Interviewer: The target is a bacterial acyl carrier protein: MSKDILEQVKSVAADVFGVPAESLSGASSPESVEAWDSVQHLSLAMAVEAHFGITLEPEDIEKMQTLDGVAARVQRHTRA

The starting antibody Fv, numbered sequentially along its heavy (HC) and light (LC) chains, is: VH: EVQLVESGGSVVQPGRALRLSCAASGITISKNFMYWVRQAPGKGLEWLGVISNNLGLTYYADSVKGRFTISRDNSKNTLYLQMNSLRIEDTAVYYCAKFEGSSWFGVFGASVWGQGTTVTVSS VL: QSVLTQPRSVSGSPGQSVTISCTGTSSDVGDYYYVSWYQQHPGKAPKFMIYDVSKRASGVPDRFSGSKSGNTASLIISGLQAEDEADYYCSSYASTRRWVFGGGTQLTVL

Predicted complex (target, then binder):
């Protein structure tokens, strides 16, 4: 369940950041991924919304501090 | 210095189409979130939509969704607003604007605006 | 649809302070929502003044400040000057798909 979502999140993030998906993990963060700056954070949020068909709230966007965090926000919206 | 210059505004009849342009200098359009905003005469500001950096994802306000399309030509560093099925209520000054994310996770605002181009829809 | 409510007009004398309010719902102005403010002189494009509730944009005098309490954001202008006479808009970013403006407040400096 959460691992399948995480693998999709890694694929989306790889496209946004322009890096190989295998270089990303659930622990990947703005601190560990050079391309993950504030502009790309918003791009990631939009790409996640488009991929999963969800709408992220500002609270969700602030809590997306790792790719595990992104997957958790996605799961929250897909389980409801 | 960052400059945005809108053009293409004119007087058109209801039901017609019009394309606006926003030429940018001092920034790369494809590396920024770009917005369209309008202001009807004597009225406030109304956000119309956004195009994201890199991937070029677009979102629109309900008032224009299905009628307006945002696009860009990266080789010309130019943003476009295609307006179809124009209505009298679309009469406004149209602005393009650059999104600014100046603090981590927290800033959503238009730091740079063009001077606007006027669209008048009348029969 | 969310609406940010601003007073239609406010006025003040040179050297005084005024406050312009911007009230929304918790989904517009609450803890995770950030407010920005724009100044617009007649016939001109809006000018970016305040972001992240309280941070001044580059070149904005420190007599402009912002705050938020509950569902109300405030723009405070101290030491009013004649050139401050303009329309002021608050805005809130509710999601990647929704950016909203208040109705605007006309400031008159008497």
């Amino acid at each position: 369940m959460s691992k399948d979502i995480l693998e999709q999140v890694k694929s989306v993030a790889a496209d946004v950041f322009g890096v190989p998906a295998e270089s990303l993990s659930g622990a990947s963060s703005p601190e560990s991924v050079e391309a993950w700056d504030s502009v790309q954070h918003l791009s990631l949020a939009m790409a996640v919304e488009a991929h999963f068909g969800i709408t992220l709230e500002p609270e969700d966007i602030e809590k997306m501090q790792t790719l595990d965090g992104v997957a958790a926000r996605v799961q929250r919206h897909t389980r409801a | 210095e960052v400059q945005l210059v809108e053009s293409g505004g004119s007087v058109v009849q209801p039901g017609r189409a019009l394309r606006l342009s926003c030429a940018a200098s001092g920034i790369t359009i494809s590396k920024n979130f770009m917005y369209w905003v309008r202001q009807a005469p004597g009225k406030g500001l109304e956000w119309l939509g956004v195009i994201s950096n890199n991937l070029g994802l677009t979102y629109y306000a309900d008032s224009v969704k299905g009628r307006f399309t945002i696009s860009r030509d990266n080789s010309k560093n130019t943003l476009y607003l295609q307006m179809n099925s124009l209505r009298i209520e679309d009469t406004a000054v149209y602005y393009c604007a650059k999104f600014e994310g100046s603090s981590w996770f927290g800033v959503f605002g238009a730091s740079v605006w063009g001077q606007g181009t006027t669209v008048t829809v009348s029969s | 649809q969310s609406v940010l409510t601003q007073p239609r007009s406010v006025s003040g004398s040179p050297g005084q302070s005024v406050t312009i309010s911007c009230t929304g719902t918790s989904s517009d102005v609450g803890d995770y929502y950030y407010v920005s403010w724009y100044q617009q002189h007649p016939g001109k494009a809006p000018k970016f003044m305040i972001y992240d509730v309280s941070k001044r944009a580059s070149g904005v005098p420190d007599r402009f400040s912002g705050s938020k309490s509950g569902n109300t954001a405030s723009l405070i202008i101290s030491g009013l000057q004649a050139e401050d006479e303009a329309d002021y808009y608050c805005s809130s970013y509710a999601s990647t798909r929704r950016w909203v403006f208040g109705g605007g407040t006309q400031l008159t400096v008497l």

Designer: Every structure and outcome here is computed rather than measured.

Interviewer: How is binding affected by HC leucine 55 to aspartate, LC tyrosine 34 to tryptophan and LC threonine 96 to serine?

Designer: Predicted binding suffers. In the parent sequence, LC Tyr34 and LC Thr96 hydrogen-bond to the target's Glu62 and Glu49, respectively. Disturbing those bonds may matter, but the variant cannot be placed reliably.

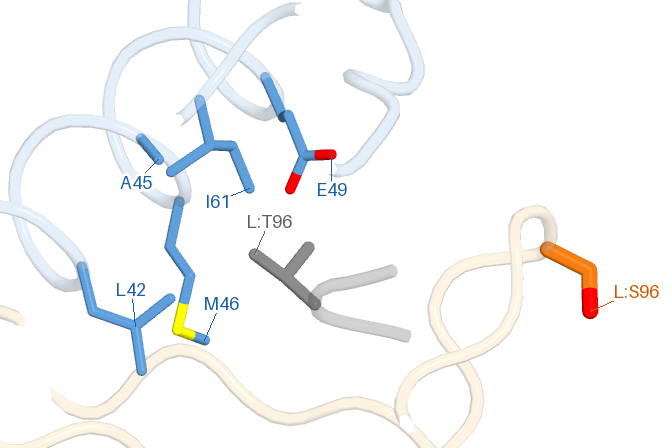
LC threonine 96 (gray) to serine (orange), overlaid on the parent pose near target Met46 and Glu49 (blue). Each close-up shows one of several predicted models, with close polar atoms joined by dashes; only those that persist from model to model count as bonds in the text.

Interviewer: With HC asparagine 54 to serine, HC glycine 101 to serine and LC tyrosine 33 to valine, is binding tightened or loosened?

Designer: Seemingly neither, in the predictions, so the parent sequence stays. HC Ser101 adds a backbone hydrogen bond to target Ser38, and LC Val33 meets target Pro58 as tyrosine does.

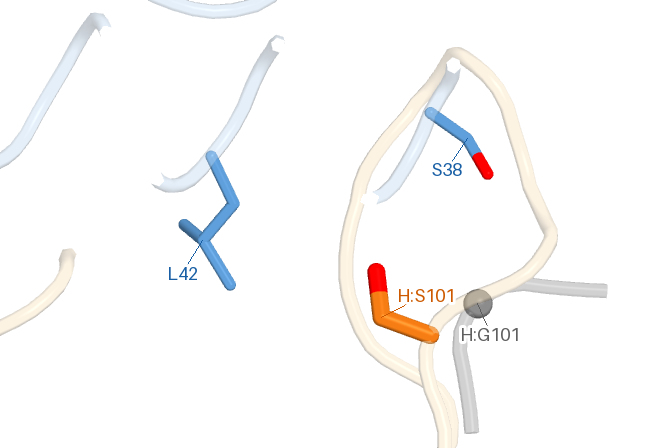
HC glycine 101 to serine, beside target Ser38 and Leu42.

Interviewer: Would HC serine 52 to arginine, HC glycine 101 to serine and LC tyrosine 33 to leucine disrupt binding?

Designer: Yes, predicted binding is severely disrupted. HC Ser52, in CDR-H2, lies against target Met46, where a long, charged arginine may not fit. No dependable pose emerges to confirm that.

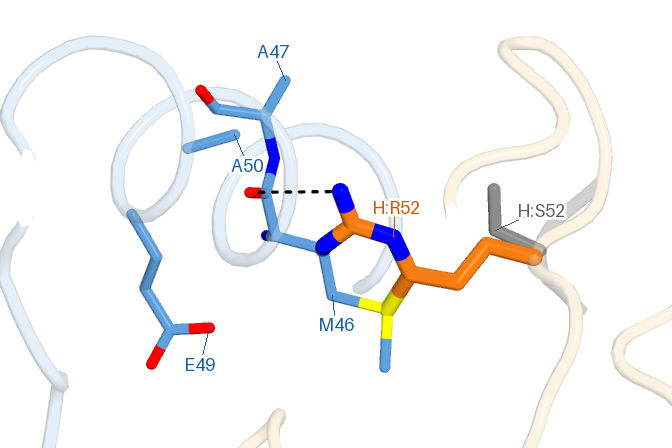
HC serine 52 to arginine, near target Met46 and Glu49.

Interviewer: Do HC tyrosine 59 to phenylalanine, LC tyrosine 32 to glycine and LC threonine 96 to aspartate compromise recognition?

Designer: Yes, modelled recognition is badly compromised, and the pose is uncertain. Phenylalanine lacks the hydroxyl that bonds to target Glu49, aspartate could repel that same glutamate, and glycine removes a ring covering target Pro58, Glu59 and Glu62.

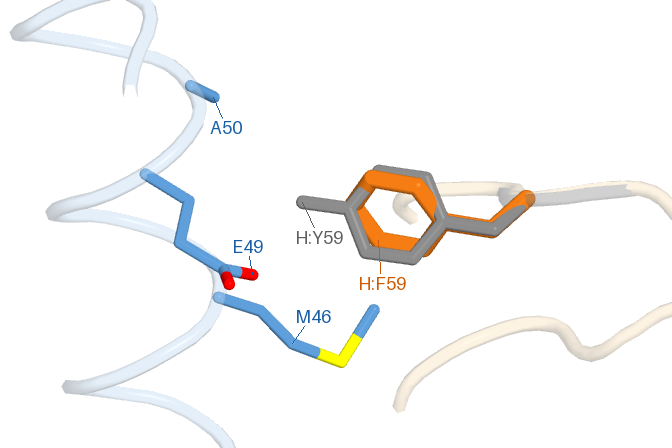
HC tyrosine 59 to phenylalanine, overlaid on the parent pose near target Met46 and Glu49.

Interviewer: Characterise the effect of HC serine 52 to aspartate, HC asparagine 54 to threonine and HC glycine 101 to arginine.

Designer: Very unfavourable for predicted binding. There is no trustworthy pose, but charges near the target's hydrophobic Met46 and Leu42 are plausibly costly to bury.

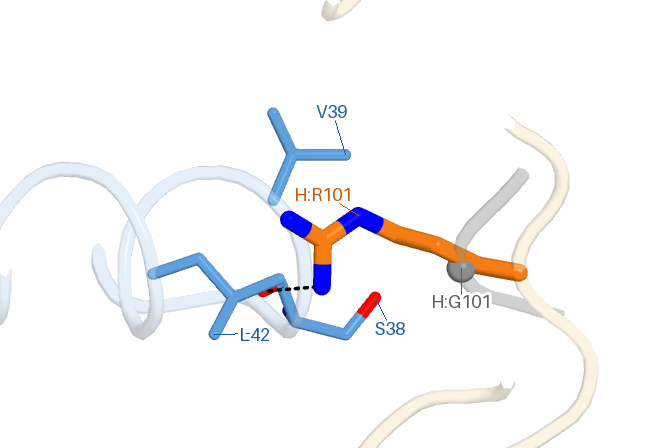
HC glycine 101 to arginine, near target Ser38, Val39 and Leu42.

Interviewer: Do HC serine 52 to asparagine, HC leucine 57 to isoleucine and HC glycine 101 to phenylalanine tighten or loosen binding?

Designer: They tighten it, by the look of the prediction, and this becomes the parent sequence. Where glycine only grazes target Ser38, HC Phe101 in CDR-H3 rests against the helical Ser38, Val39 and Leu42. LC Tyr93 also reaches Leu42, while the other two substituted positions keep their partners. Covering hydrophobic surface probably helps, though no substitution is isolated.

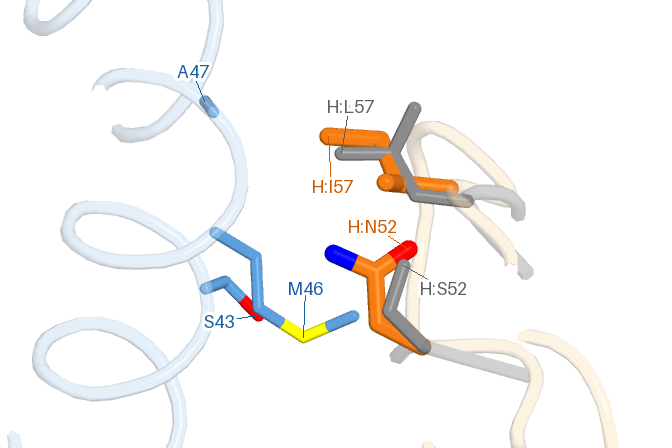
HC leucine 57 to isoleucine and serine 52 to asparagine, beside target Ser43, Met46 and Ala47.

Interviewer: Would HC asparagine 54 to tyrosine, HC leucine 55 to isoleucine and HC isoleucine 57 to valine disrupt binding?

Designer: Yes, computed binding falls sharply. HC Tyr54 and HC Ile55 gain helix contacts, but the shorter HC Val57 leaves target Met46 and Ala47. HC Phe33 loses target Val39 and Ser43, and HC Asn53 its bond to target Gln40. The new packing seems to displace better packing.

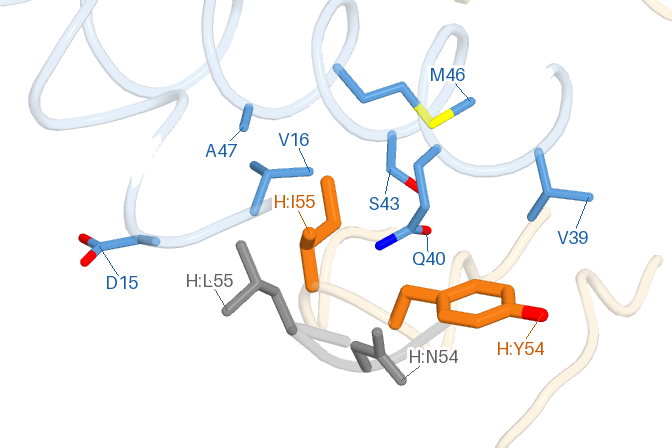
HC leucine 55 to isoleucine and asparagine 54 to tyrosine, near target Val39, Gln40 and Met46.

Interviewer: Do LC tyrosine 33 to proline, LC tyrosine 93 to isoleucine and LC threonine 96 to glutamate compromise recognition?

Designer: Yes, predicted recognition declines. LC Pro33 loses target Pro58, LC Ile93 loses target Leu42, and LC Glu96 trades target Leu42, Met46 and Glu49 for Thr55. A new salt bridge from LC Arg97 to Glu49 apparently cannot compensate.

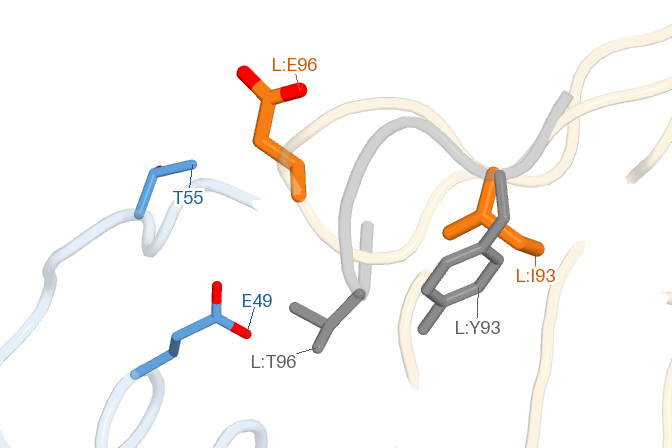
LC threonine 96 to glutamate and tyrosine 93 to isoleucine, near target Glu49 and Thr55, with the parent overlaid on the new pose.

Interviewer: What is the effect of HC asparagine 52 to serine, HC serine 111 to glycine and LC tyrosine 93 to phenylalanine?

Designer: Neutral: expected binding is essentially unaltered, and the parent sequence stays. HC Ser52 keeps target Met46, and HC 111 makes no lasting contact either way. LC Phe93 keeps target Leu42, suggesting the ring suffices. LC Tyr34 loses its bond to target Glu62 without evident cost.

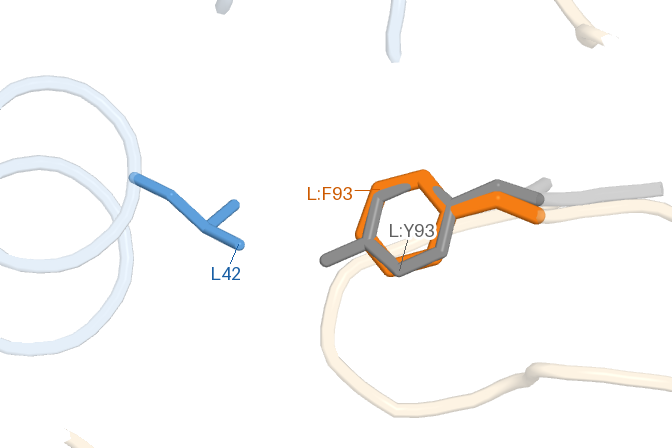
LC tyrosine 93 to phenylalanine, beside target Leu42.

Interviewer: With HC phenylalanine 33 to tryptophan, HC isoleucine 57 to lysine and HC valine 107 to leucine, is binding tighter or looser?

Designer: Much looser, as modelled, with no credible pose. HC Phe33, in CDR-H1, sits against target Val39, Leu42, Ser43 and Met46. Tryptophan may crowd that site, while lysine brings charge to the target's nonpolar Met46 and Ala47.

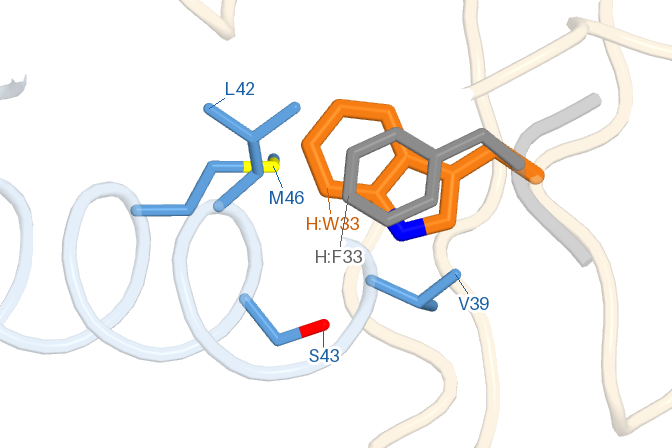
HC phenylalanine 33 to tryptophan, near target Val39, Leu42 and Met46.

Interviewer: Would HC tyrosine 59 to asparagine, LC tyrosine 33 to isoleucine and LC tyrosine 93 to phenylalanine disrupt binding?

Designer: No, they enhance predicted binding, giving the new parent sequence. LC Ile33 and LC Phe93 retain target Pro58 and Leu42, respectively. HC Asn59 only brushes target Met46, and the hydrogen bonds from HC 59 and LC Thr96 to target Glu49 vanish. Instead, LC Arg97 in CDR-L3 forms a salt bridge with Glu49, perhaps a better match for its charge.

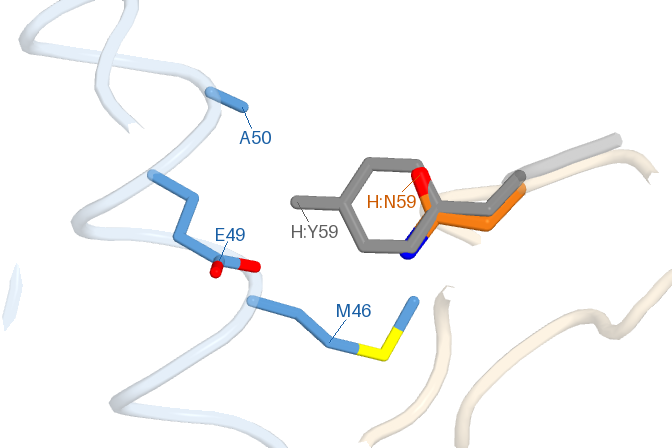
HC tyrosine 59 to asparagine, near target Met46 and Glu49.

Interviewer: Is recognition compromised by HC phenylalanine 101 to threonine, LC phenylalanine 93 to threonine and LC threonine 96 to valine?

Designer: Yes, computed recognition weakens. HC Thr101 keeps only target Leu42, which both substituted LC positions lose. Small branched side chains probably cannot reach as far as the rings do.

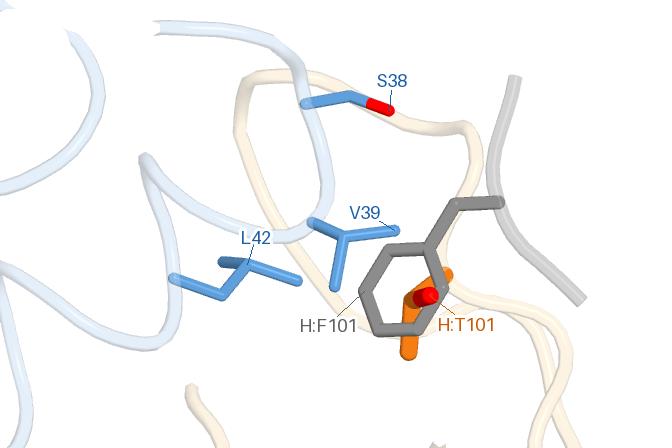
HC phenylalanine 101 to threonine, near target Ser38, Val39 and Leu42.

Interviewer: Characterise HC phenylalanine 33 to leucine, HC phenylalanine 101 to tryptophan and LC tyrosine 32 to phenylalanine.

Designer: Predicted binding suffers greatly. HC Leu33 loses target Ser43 and Met46, and LC Phe32 loses target Pro58. HC Trp101 gains a backbone hydrogen bond to target Ser38 but gives up Val39. Shape appears to matter alongside hydrophobicity.

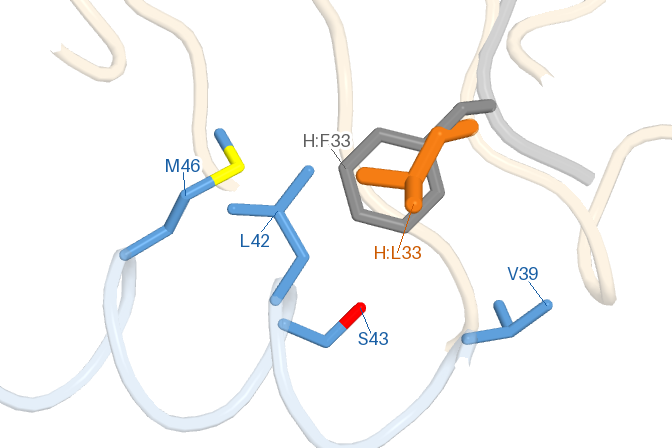
HC phenylalanine 33 to leucine, near target Val39, Leu42, Ser43 and Met46.

Interviewer: Does binding tighten or loosen with HC phenylalanine 33 to glutamine, HC phenylalanine 101 to tyrosine and LC phenylalanine 93 to glycine?

Designer: It loosens greatly in the prediction. HC Gln33 retains only target Leu42, and LC Gly93 loses it. HC Tyr101 preserves phenylalanine's contacts, so the two missing rings are likelier causes.

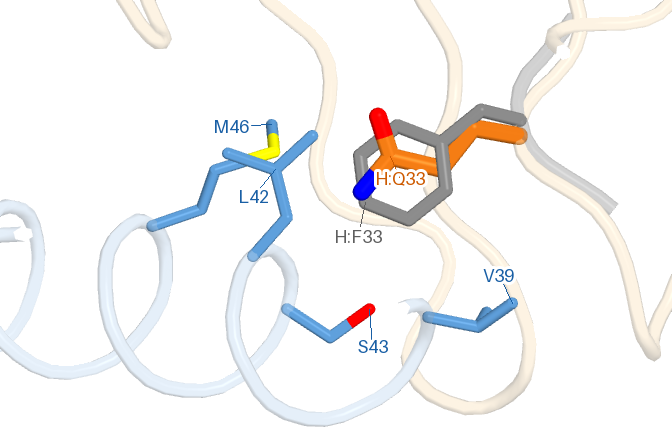
HC phenylalanine 33 to glutamine, near target Val39, Leu42 and Met46.

Interviewer: Would HC phenylalanine 105 to methionine, LC tyrosine 32 to isoleucine and LC tyrosine 34 to histidine disrupt binding?

Designer: Yes, modelled binding is weakened. HC Met105 exchanges target Pro30, His41 and Gln65 for Glu62, which LC His34 only skims. In CDR-L1, LC Ile32 disengages and LC Ile33 loses target Pro58. The aromatic rings may be what holds these flanking contacts.

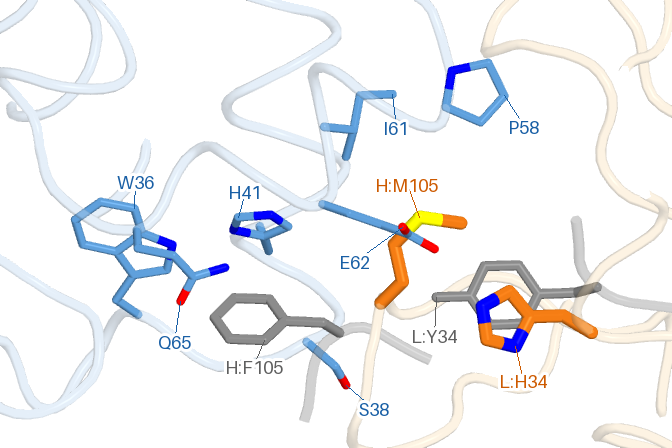
HC phenylalanine 105 to methionine and LC tyrosine 34 to histidine, near target His41, Glu62 and Gln65.

Interviewer: Do HC phenylalanine 101 to glycine, LC serine 95 to asparagine and LC threonine 96 to lysine compromise recognition?

Designer: Yes, predicted recognition drops steeply. HC Gly101 scarcely reaches the helix, and LC Lys96 leaves target Leu42 and Met46 for Thr55. LC Asn95 gains target Glu57 and Pro58, seemingly too little to offset the lost central packing.

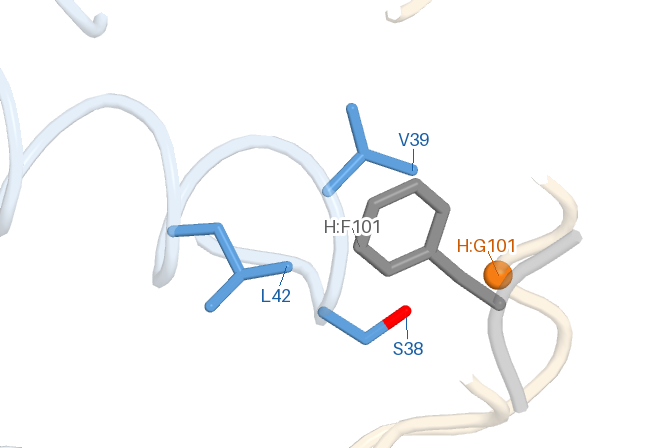
HC phenylalanine 101 to glycine, near target Ser38, Val39 and Leu42.

Interviewer: Which design is best overall?

Designer: The one carrying HC Asn52, Ile57, Asn59 and Phe101 with LC Ile33 and Phe93. It has a confidently modelled interface and is predicted to bind far better than the start: VH: EVQLVESGGSVVQPGRALRLSCAASGITISKNFMYWVRQAPGKGLEWLGVINNNLGITNYADSVKGRFTISRDNSKNTLYLQMNSLRIEDTAVYYCAKFEFSSWFGVFGASVWGQGTTVTVSS VL: QSVLTQPRSVSGSPGQSVTISCTGTSSDVGDYIYVSWYQQHPGKAPKFMIYDVSKRASGVPDRFSGSKSGNTASLIISGLQAEDEADYYCSSFASTRRWVFGGGTQLTVL

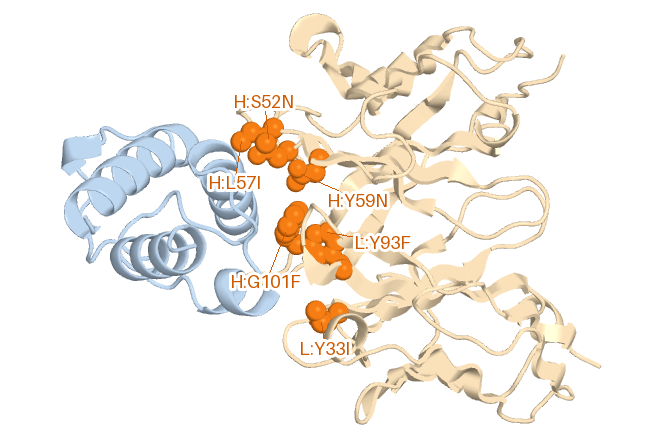
The final complex, target pale blue and binder pale orange, with substituted side chains as orange spheres.

Interviewer: What does this target want from a binder?

Designer: The predictions favour close hydrophobic cover over the target helix bearing Val39, Leu42 and Met46: phenylalanines at HC 33, HC 101 and LC 93, isoleucine at HC 57, and compact, uncharged residues such as HC Asn52 and LC Thr96. Around that core, they favour HC Asn53 hydrogen-bonding to target Gln40 and Ser43, LC Arg97 pairing with target Glu49, LC Ile33 against target Pro58, and aromatics at HC 105 and LC 32.

They disfavour resizing HC Phe33, removing the central rings, or adding charge at HC 52, HC 57 or LC 96. Because the substitutions come in groups, each preference remains an inference.